The target is a TetR-type transcriptional regulator from Bifidobacterium. Its binding site is mostly helical, with a hydrophobic patch bordered by acidic side chains and loops.

Target sequence: MGRPKSDEQTAPEKMQEAFWQLYETKPIEKISVRQITELAGYNHATFYLYFSSVRDVREQIEDDLLAQRDVILQRCLHDGTLEMGPAISALATMLMPYGHVLLGPHGDPAFITRAEETAWPFLQSILFPGEPDIDSIADPAERKRRILLKQFYVSGIIGTFRAALNGSIMTDPAEIGSFVSEELLPRITPHTQEAGYVSA

Starting sequence of the 87-residue minibinder: MTKREQGKAFFKEILAQHKYSKRARILIRYFLRITDENPDIDIDFVLRVFQNALATIDYFFGDPEDENDRELAAKADSFFKEIFADD

In silico complex, binder last:
Amino acid sequence: MGRPKSDEQTAPEKMQEAFWQLYETKPIEKISVRQITELAGYNHATFYLYFSSVRDVREQIEDDLLAQRDVILQRCLHDGTLEMGPAISALATMLMPYGHVLLGPHGDPAFITRAEETAWPFLQSILFPGEPDIDSIADPAERKRRILLKQFYVSGIIGTFRAALNGSIMTDPAEIGSFVSEELLPRITPHTQEAGYVSA
Amino acid sequence: MTKREQGKAFFKEILAQHKYSKRARILIRYFLRITDENPDIDIDFVLRVFQNALATIDYFFGDPEDENDRELAAKADSFFKEIFADD
């Protein structure tokens, strides 16, 4: 098997693209391996070299999105500070081709749960540097406050993406990024480093 | 040529060069599809969204493959400056 030419789509990439085109028009239960291979230009056996099932195609796309999310967050992290506007804008850009399906009625709720749970350790390290995990906070009032902040902050950003992608809000990635960095973060964190972390 | 026709021609030419990253190709194919499927789409709004999308594409690539996405960002910057020059 020769190596792919530079810049050409590979067989699994073509099949993932074919899957996604089908997924935009119907629920995953109505998508067959045959439909994917016919649209992508491959035979049935070739599909099984790369994917165990139609659901595996979706899962690999979702895994790629979360891996890309992690790259975006690292590239926006400078000296312990996340450039939140660019980060949010880049995440929204990443989701543009996929989010209207994944966050819509035919989507995958498990993907949203994975995205939230895997994002929080990163966000905590930025918002509350050097502080213990939620489960390790000894003071019950402080622990509850942190749980509430986690819930509102993470769910609010996800909900904003969902509303933008389903058309409930007419907005774009740059506006969301500006809102988070200029309006939301200053109201949540302005005194955390001086008042709460070391002194309390 | 209309802005819609100019945008489609630009992105088709980019795809034909067969040298840009998987993520860049996904975004470009998405543009071409939504503009084909939605004749009444607000093309100025869509072009502005894609202008911003391509401006950030190089944040994701820090290895030799990503140098092509920096080239794409530069080509897109020139294109969008031209297409919006009269706005």
């Amino acid at each position: 098997m020769g190596r792919p030419k530079s810049d050409e789509q590979t067989a699994p990439e073509k099949m993932q693209e074919a899957f996604w085109q089908l997924y935009e028009t119907k629920p995953i239960e109505k998508i067959s391996v045959r439909q994917i291979t016919e649209l992508a230009g491959y035979n049935h056996a070739t599909f099984y070299l790369y994917f165990s099932s139609v659901r595996d195609v979706r899962e690999q796309i979702e895994d790629d999105l979360l891996a890309q999310r992690d790259v975006i967050l690292q590239r926006c992290l400078h000296d312990g500070t996340l450039e939140m506007g660019p980060a949010i804008s880049a995440l929204a850009t990443m989701l543009m081709p996929y989010g209207h399906v994944l966050l819509g009625p035919h989507g995958d709720p498990a993907f949203i749960t994975r995205a939230e749970e895997t994002a929080w350790p990163f966000l905590q390290s930025i918002l509350f540097p050097g502080e213990p995990d939620i489960d390790s906070i000894a003071d019950p009032a402080e622990r509850k406050r942190r749980i509430l902040l986690k819930q509102f902050y993470v769910s609010g950003i996800i909900g904003t993406f969902r509303a933008a992608l389903n058309g409930s809000i007419m907005t774009d990635p740059a506006e969301i990024g500006s809102f988070v960095s200029e309006e939301l973060l200053p109201r949540i964190t302005p005194h955390t480093q001086e008042a709460g972390y070391v002194s309390a | 040529m209309t802005k819609r026709e100019q945008g489609k021609a630009f992105f088709k030419e980019i795809l034909a060069q067969h040298k840009y990253s998987k993520r860049a190709r996904i975004l470009i194919r998405y543009f071409l599809r939504i503009t084909d499927e939605n004749p009444d789409i607000d093309i100025d709004f869509v072009l502005r969204v894609f202008q911003n999308a391509l401006a950030t594409i190089d944040y994701f690539f820090g290895d030799p493959e990503d140098e092509n996405d920096r080239e794409l960002a530069a080509k897109a910057d020139s294109f969008f400056k031209e297409i919006f020059a009269d706005d």

The starting binder meets the site mainly through helices 2 and 3. Each design is compared with the parent, meaning the best variant so far. All effects on binding are estimated from computed structures, and none has been measured.

Upon I57V, the complex is predicted to form more readily. This helix 3 position has no steady target contact with either side chain, so contacts do not explain the benefit of removing one carbon. V57 is carried forward.

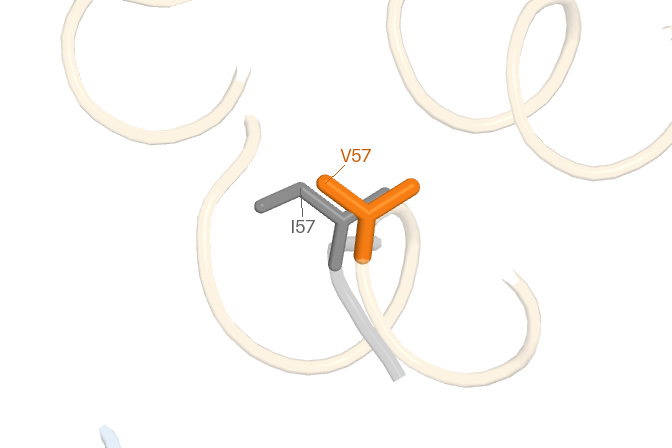
I57V, with the old side chain gray and the new one orange; target residues, blue in close-ups, are too distant to appear. Dashes in these pictures mark polar contacts in a single prediction; the text follows the consensus of the predictions, so the two can differ.

Following P64Y, the target is expected to be bound less well than by the parent. The loop proline rests against target R75, which tyrosine only grazes. Proline's rigid ring may also help shape the loop. P64 stays.

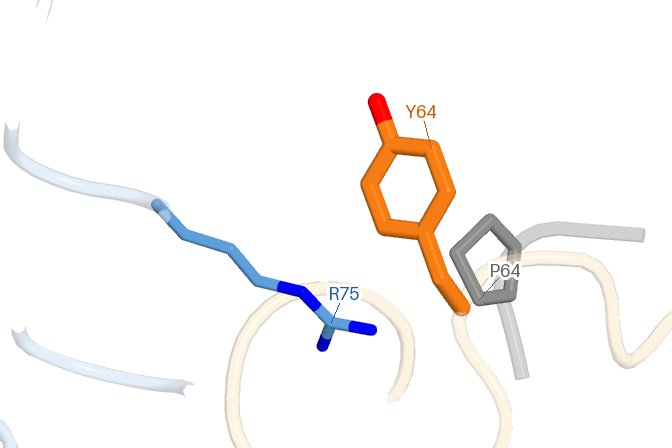
P64Y beside target R75.

As a result of F60Q, predicted affinity roughly holds. Phenylalanine in helix 3 lies against target I72, C76 and A90, while glutamine keeps only A90, and binder Y59 loses its hydrogen bonds to target R75. The contacts do not explain why this costs so little. The parent keeps F60.

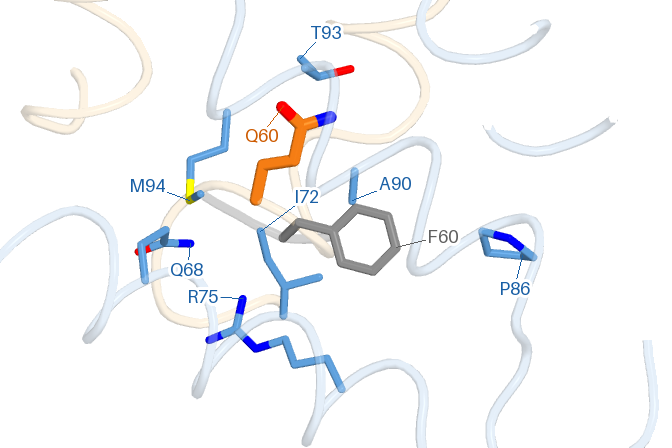
F60Q among target residues including Q68, I72, R75 and A90.

The binder bearing N68E is modelled to stick less well than the parent. Asparagine in helix 4 has no steady partner, whereas glutamate forms a salt bridge with target K5. Contacts change elsewhere too: binder V49 leaves target D172, and binder F60 leaves target I72. Such losses may outweigh the new charge pair, and the change is dropped.

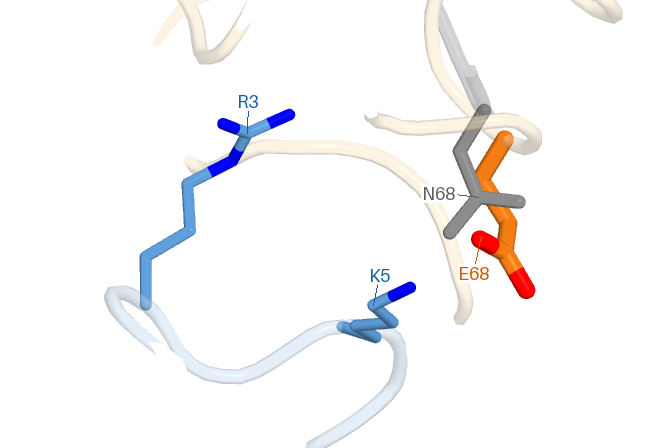
N68E with target R3 and K5.

Y30L seems to hurt predicted binding severely. The helix 2 tyrosine covers target M96 and P97, and with leucine the binder cannot be placed reliably on the target. A broad aromatic ring probably fits this patch in a way a shorter, branched chain cannot. Y30 stays.

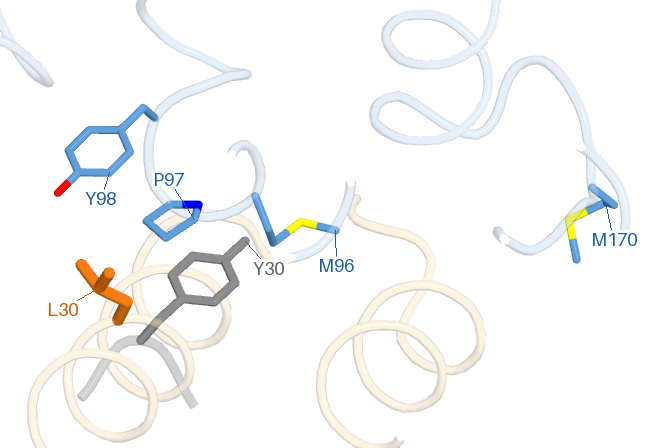
Y30L with target M96, P97, Y98 and M170.

Upon P64A, the complex is predicted to form less readily. Alanine loses the contact with target R75, and the binder shifts. Both a large and a small replacement fall short, suggesting that proline's particular shape or stiffness matters. The parent is unchanged.

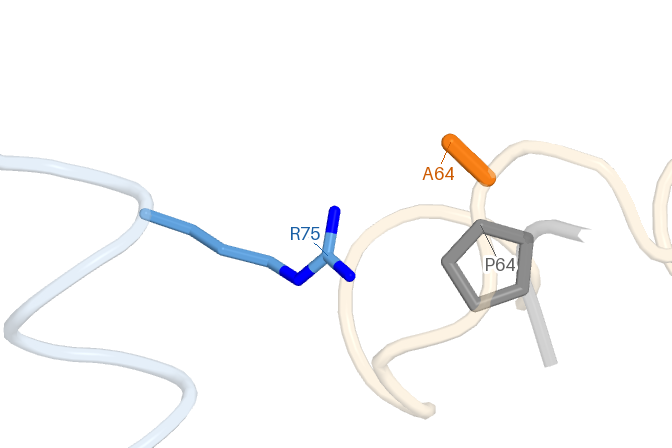
P64A beside target R75.

Following H18P, the target is expected to be bound far better than by the parent. The loop histidine leans on target D7, while proline only brushes D7, E8 and Q9. However, the binder shifts and its K19 gains a backbone-to-backbone hydrogen bond with target D7. Proline may help by restricting the loop to a suitable shape. This design becomes the parent.

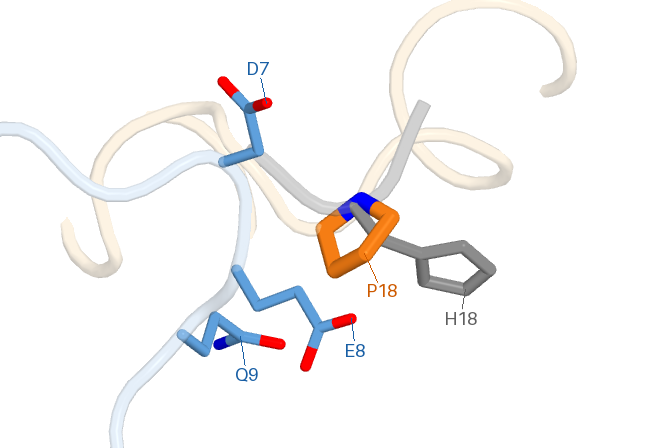
H18P near target D7, E8 and Q9, with the old binder laid onto the new pose.

As a result of R23P+L27F+F45K, predicted affinity decreases sharply. In helix 2, proline gives up arginine's hydrogen bond to target Q68, and F27 presses against target T93, M96 and P97, which leucine only skims. In helix 3, K45 trades aromatic packing against target M170 and D172 for a hydrogen bond to the M170 backbone. This design alone cannot assign the blame, and the set is dropped.

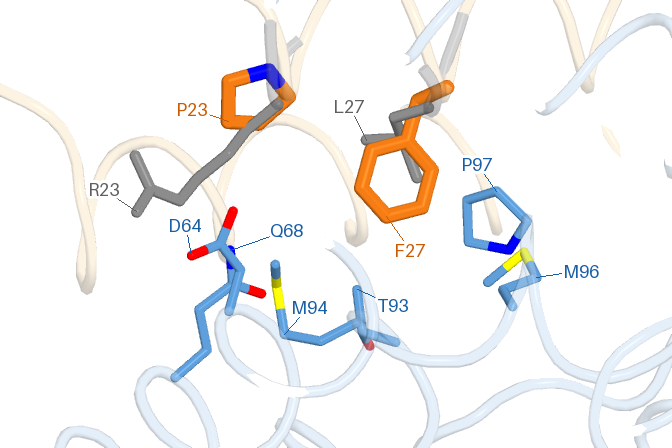
L27F and R23P with target D64, Q68, T93, M94, M96 and P97.

The binder bearing R23P alone is modelled to stick about as well as the parent. The hydrogen bond to target Q68 again disappears, so it seems dispensable. The previous loss therefore probably involves L27F, F45K or the combination of changes. The parent is unchanged.

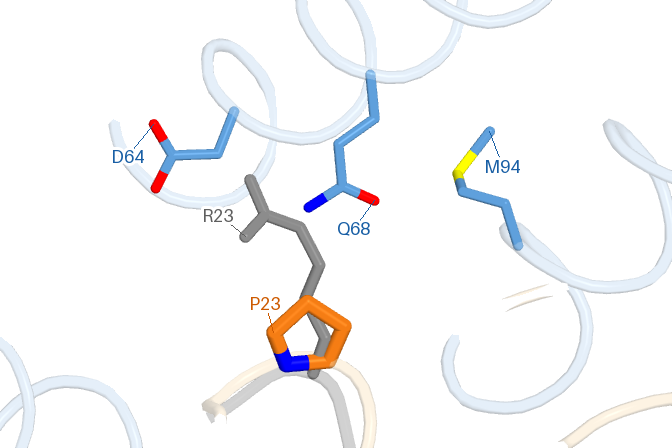
R23P with target D64, Q68 and M94.

R25Y appears to weaken predicted binding greatly. This helix 2 arginine makes a hydrogen bond to target Q9 and a salt bridge with target E17, while the uncharged tyrosine finds no lasting partner. Binder K19 also loses its hold on target D7. R25 stays.

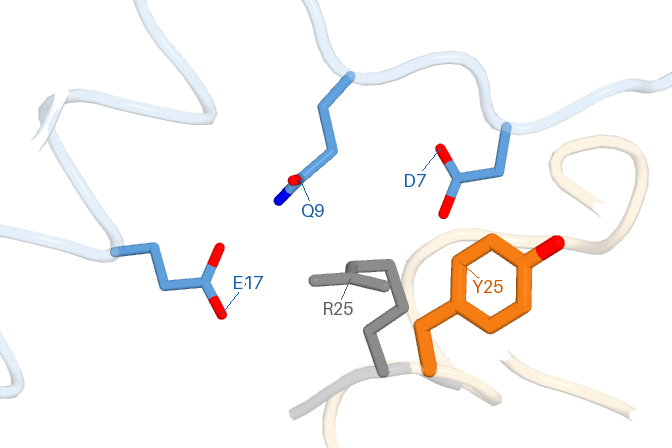
R25Y with target D7, Q9 and E17.

Upon R25N, the complex is predicted to form less readily. Asparagine keeps neither the Q9 nor the E17 contact on the target. The penalty is smaller than with tyrosine, but polarity apparently cannot replace arginine's reach and charge. The change is dropped.

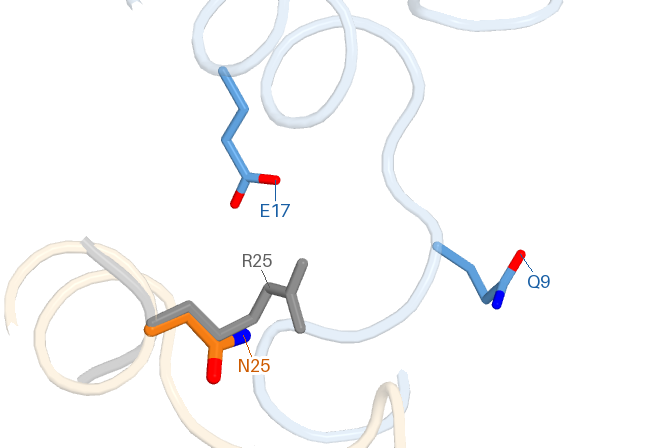
R25N with target Q9 and E17.

Following F60E, the target is expected to be bound far less well than by the parent. The ring's packing against target I72, R75, C76 and A90 gives way to a backbone hydrogen bond with target Q68. Since glutamine is tolerated here, albeit in an earlier parent, a negative charge beside a hydrophobic surface is a likelier cause than loss of the ring alone. F60 stays.

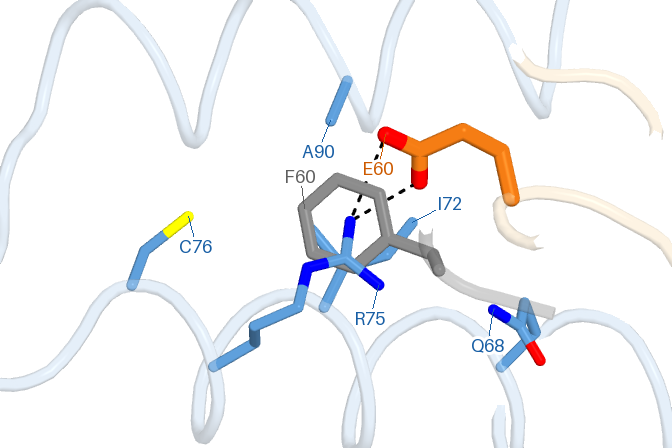
F60E with target Q68, I72, R75, C76 and A90.

As a result of Y59F, computed affinity is about the same. This helix 3 residue stops packing against target R75 but keeps its backbone hydrogen bond to it, which needs no side-chain hydroxyl. The parent retains Y59.

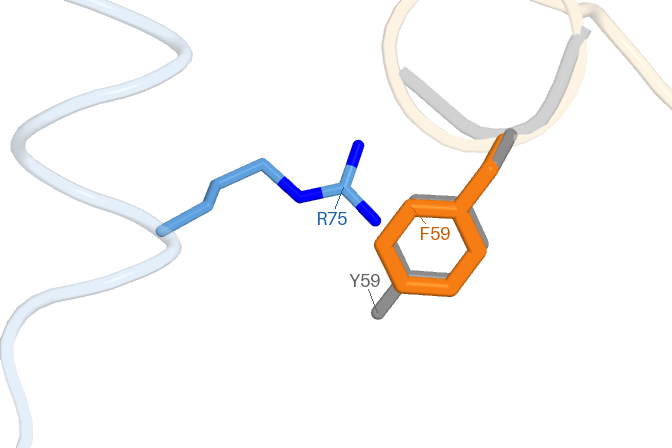
Y59F beside target R75.

The binder bearing R25A is modelled to stick far less well than the parent. Alanine reaches neither target Q9 nor E17, and the binder shifts. Aromatic, polar and small replacements all lose these contacts, along with the backbone bond from binder K19 to target D7. Arginine thus seems to steady the neighbouring interface too, and it is kept.

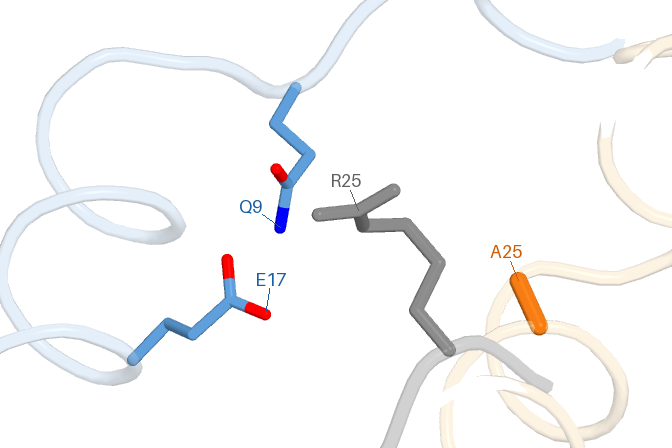
R25A with target Q9 and E17.

S21L+R23P+A76S seems to help predicted binding. The loop leucine lightly touches target M1 and R3, where serine has no steady contact. P23 gives up the hydrogen bond to target Q68, and position 76 in helix 4 has no steady partner before or after. Meanwhile, binder R25 moves its salt bridge from target E17 to E13. R23P alone is neutral, so at least one other change probably contributes, though neither is isolated. All three are carried forward.

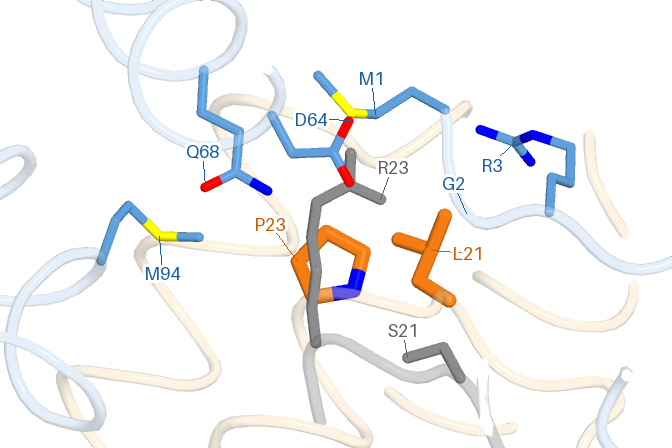
R23P and S21L with target M1, G2, R3, D64, Q68 and M94.

Upon N38V, the complex is predicted to form less readily. The loop asparagine sits against target I169, and valine loses that contact despite being more hydrophobic. Binder Y30 and F31 also part from target M170, perhaps because the branched valine favors a different loop shape. N38 stays.

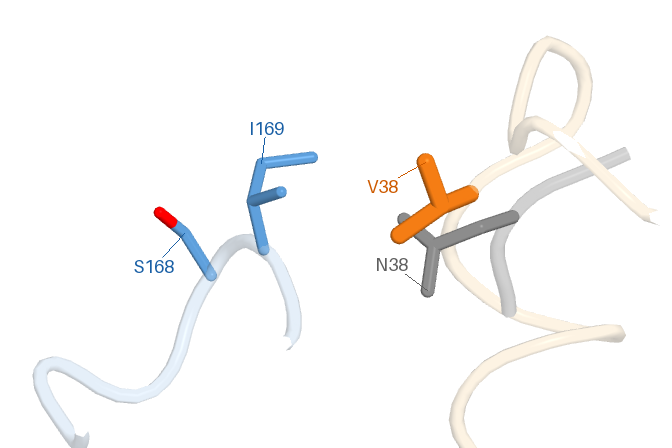
N38V with target S168 and I169.

Following K22L, the target is expected to be bound less well than by the parent. The helix 2 lysine lies along target E13, donates a hydrogen bond to target Q16 and forms a salt bridge with target D64. Leucine rests against target Q16 and E17 but can make neither polar bond, which likely accounts for the loss. K22 stays.

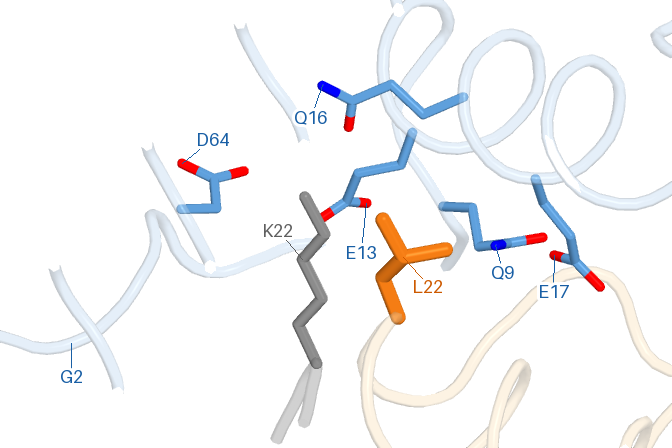
K22L among target residues including E13, Q16, E17 and D64.

The best design overall is H18P+S21L+R23P+I57V+A76S. It is predicted to bind far better than the start, and its interface is modelled with confidence.

Final sequence: MTKREQGKAFFKEILAQPKYLKPARILIRYFLRITDENPDIDIDFVLRVFQNALATVDYFFGDPEDENDRELAAKSDSFFKEIFADD

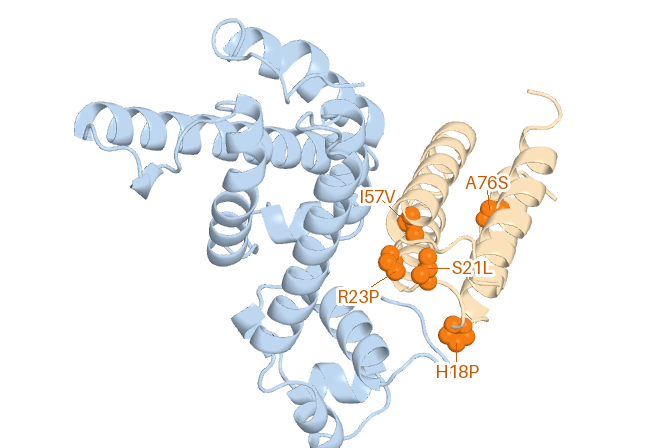
The final complex, with the target pale blue, the binder pale orange and side chains that differ from the start as orange spheres.

The predictions favor a binder that covers the target's hydrophobic patch and meets its acidic border with long, positive side chains. Binder position 30 is best served by an aromatic ring over target M96, P97 and M170, while F60 suits the surface around target I72 and A90, where neutral glutamine is also tolerated. At the border, binder K22 pairs with target D64, and binder R25 with target E13 or E17. In the binder's loops, the predictions prefer proline at 18 and 64 and asparagine at 38. They also favor valine at 57, and L21, P23 and S76 as a set.

The binder changes they disfavor are removing the positive charge at 22 or 25, placing leucine at 30, introducing glutamate at 60 or 68, and combining R23P+L27F+F45K.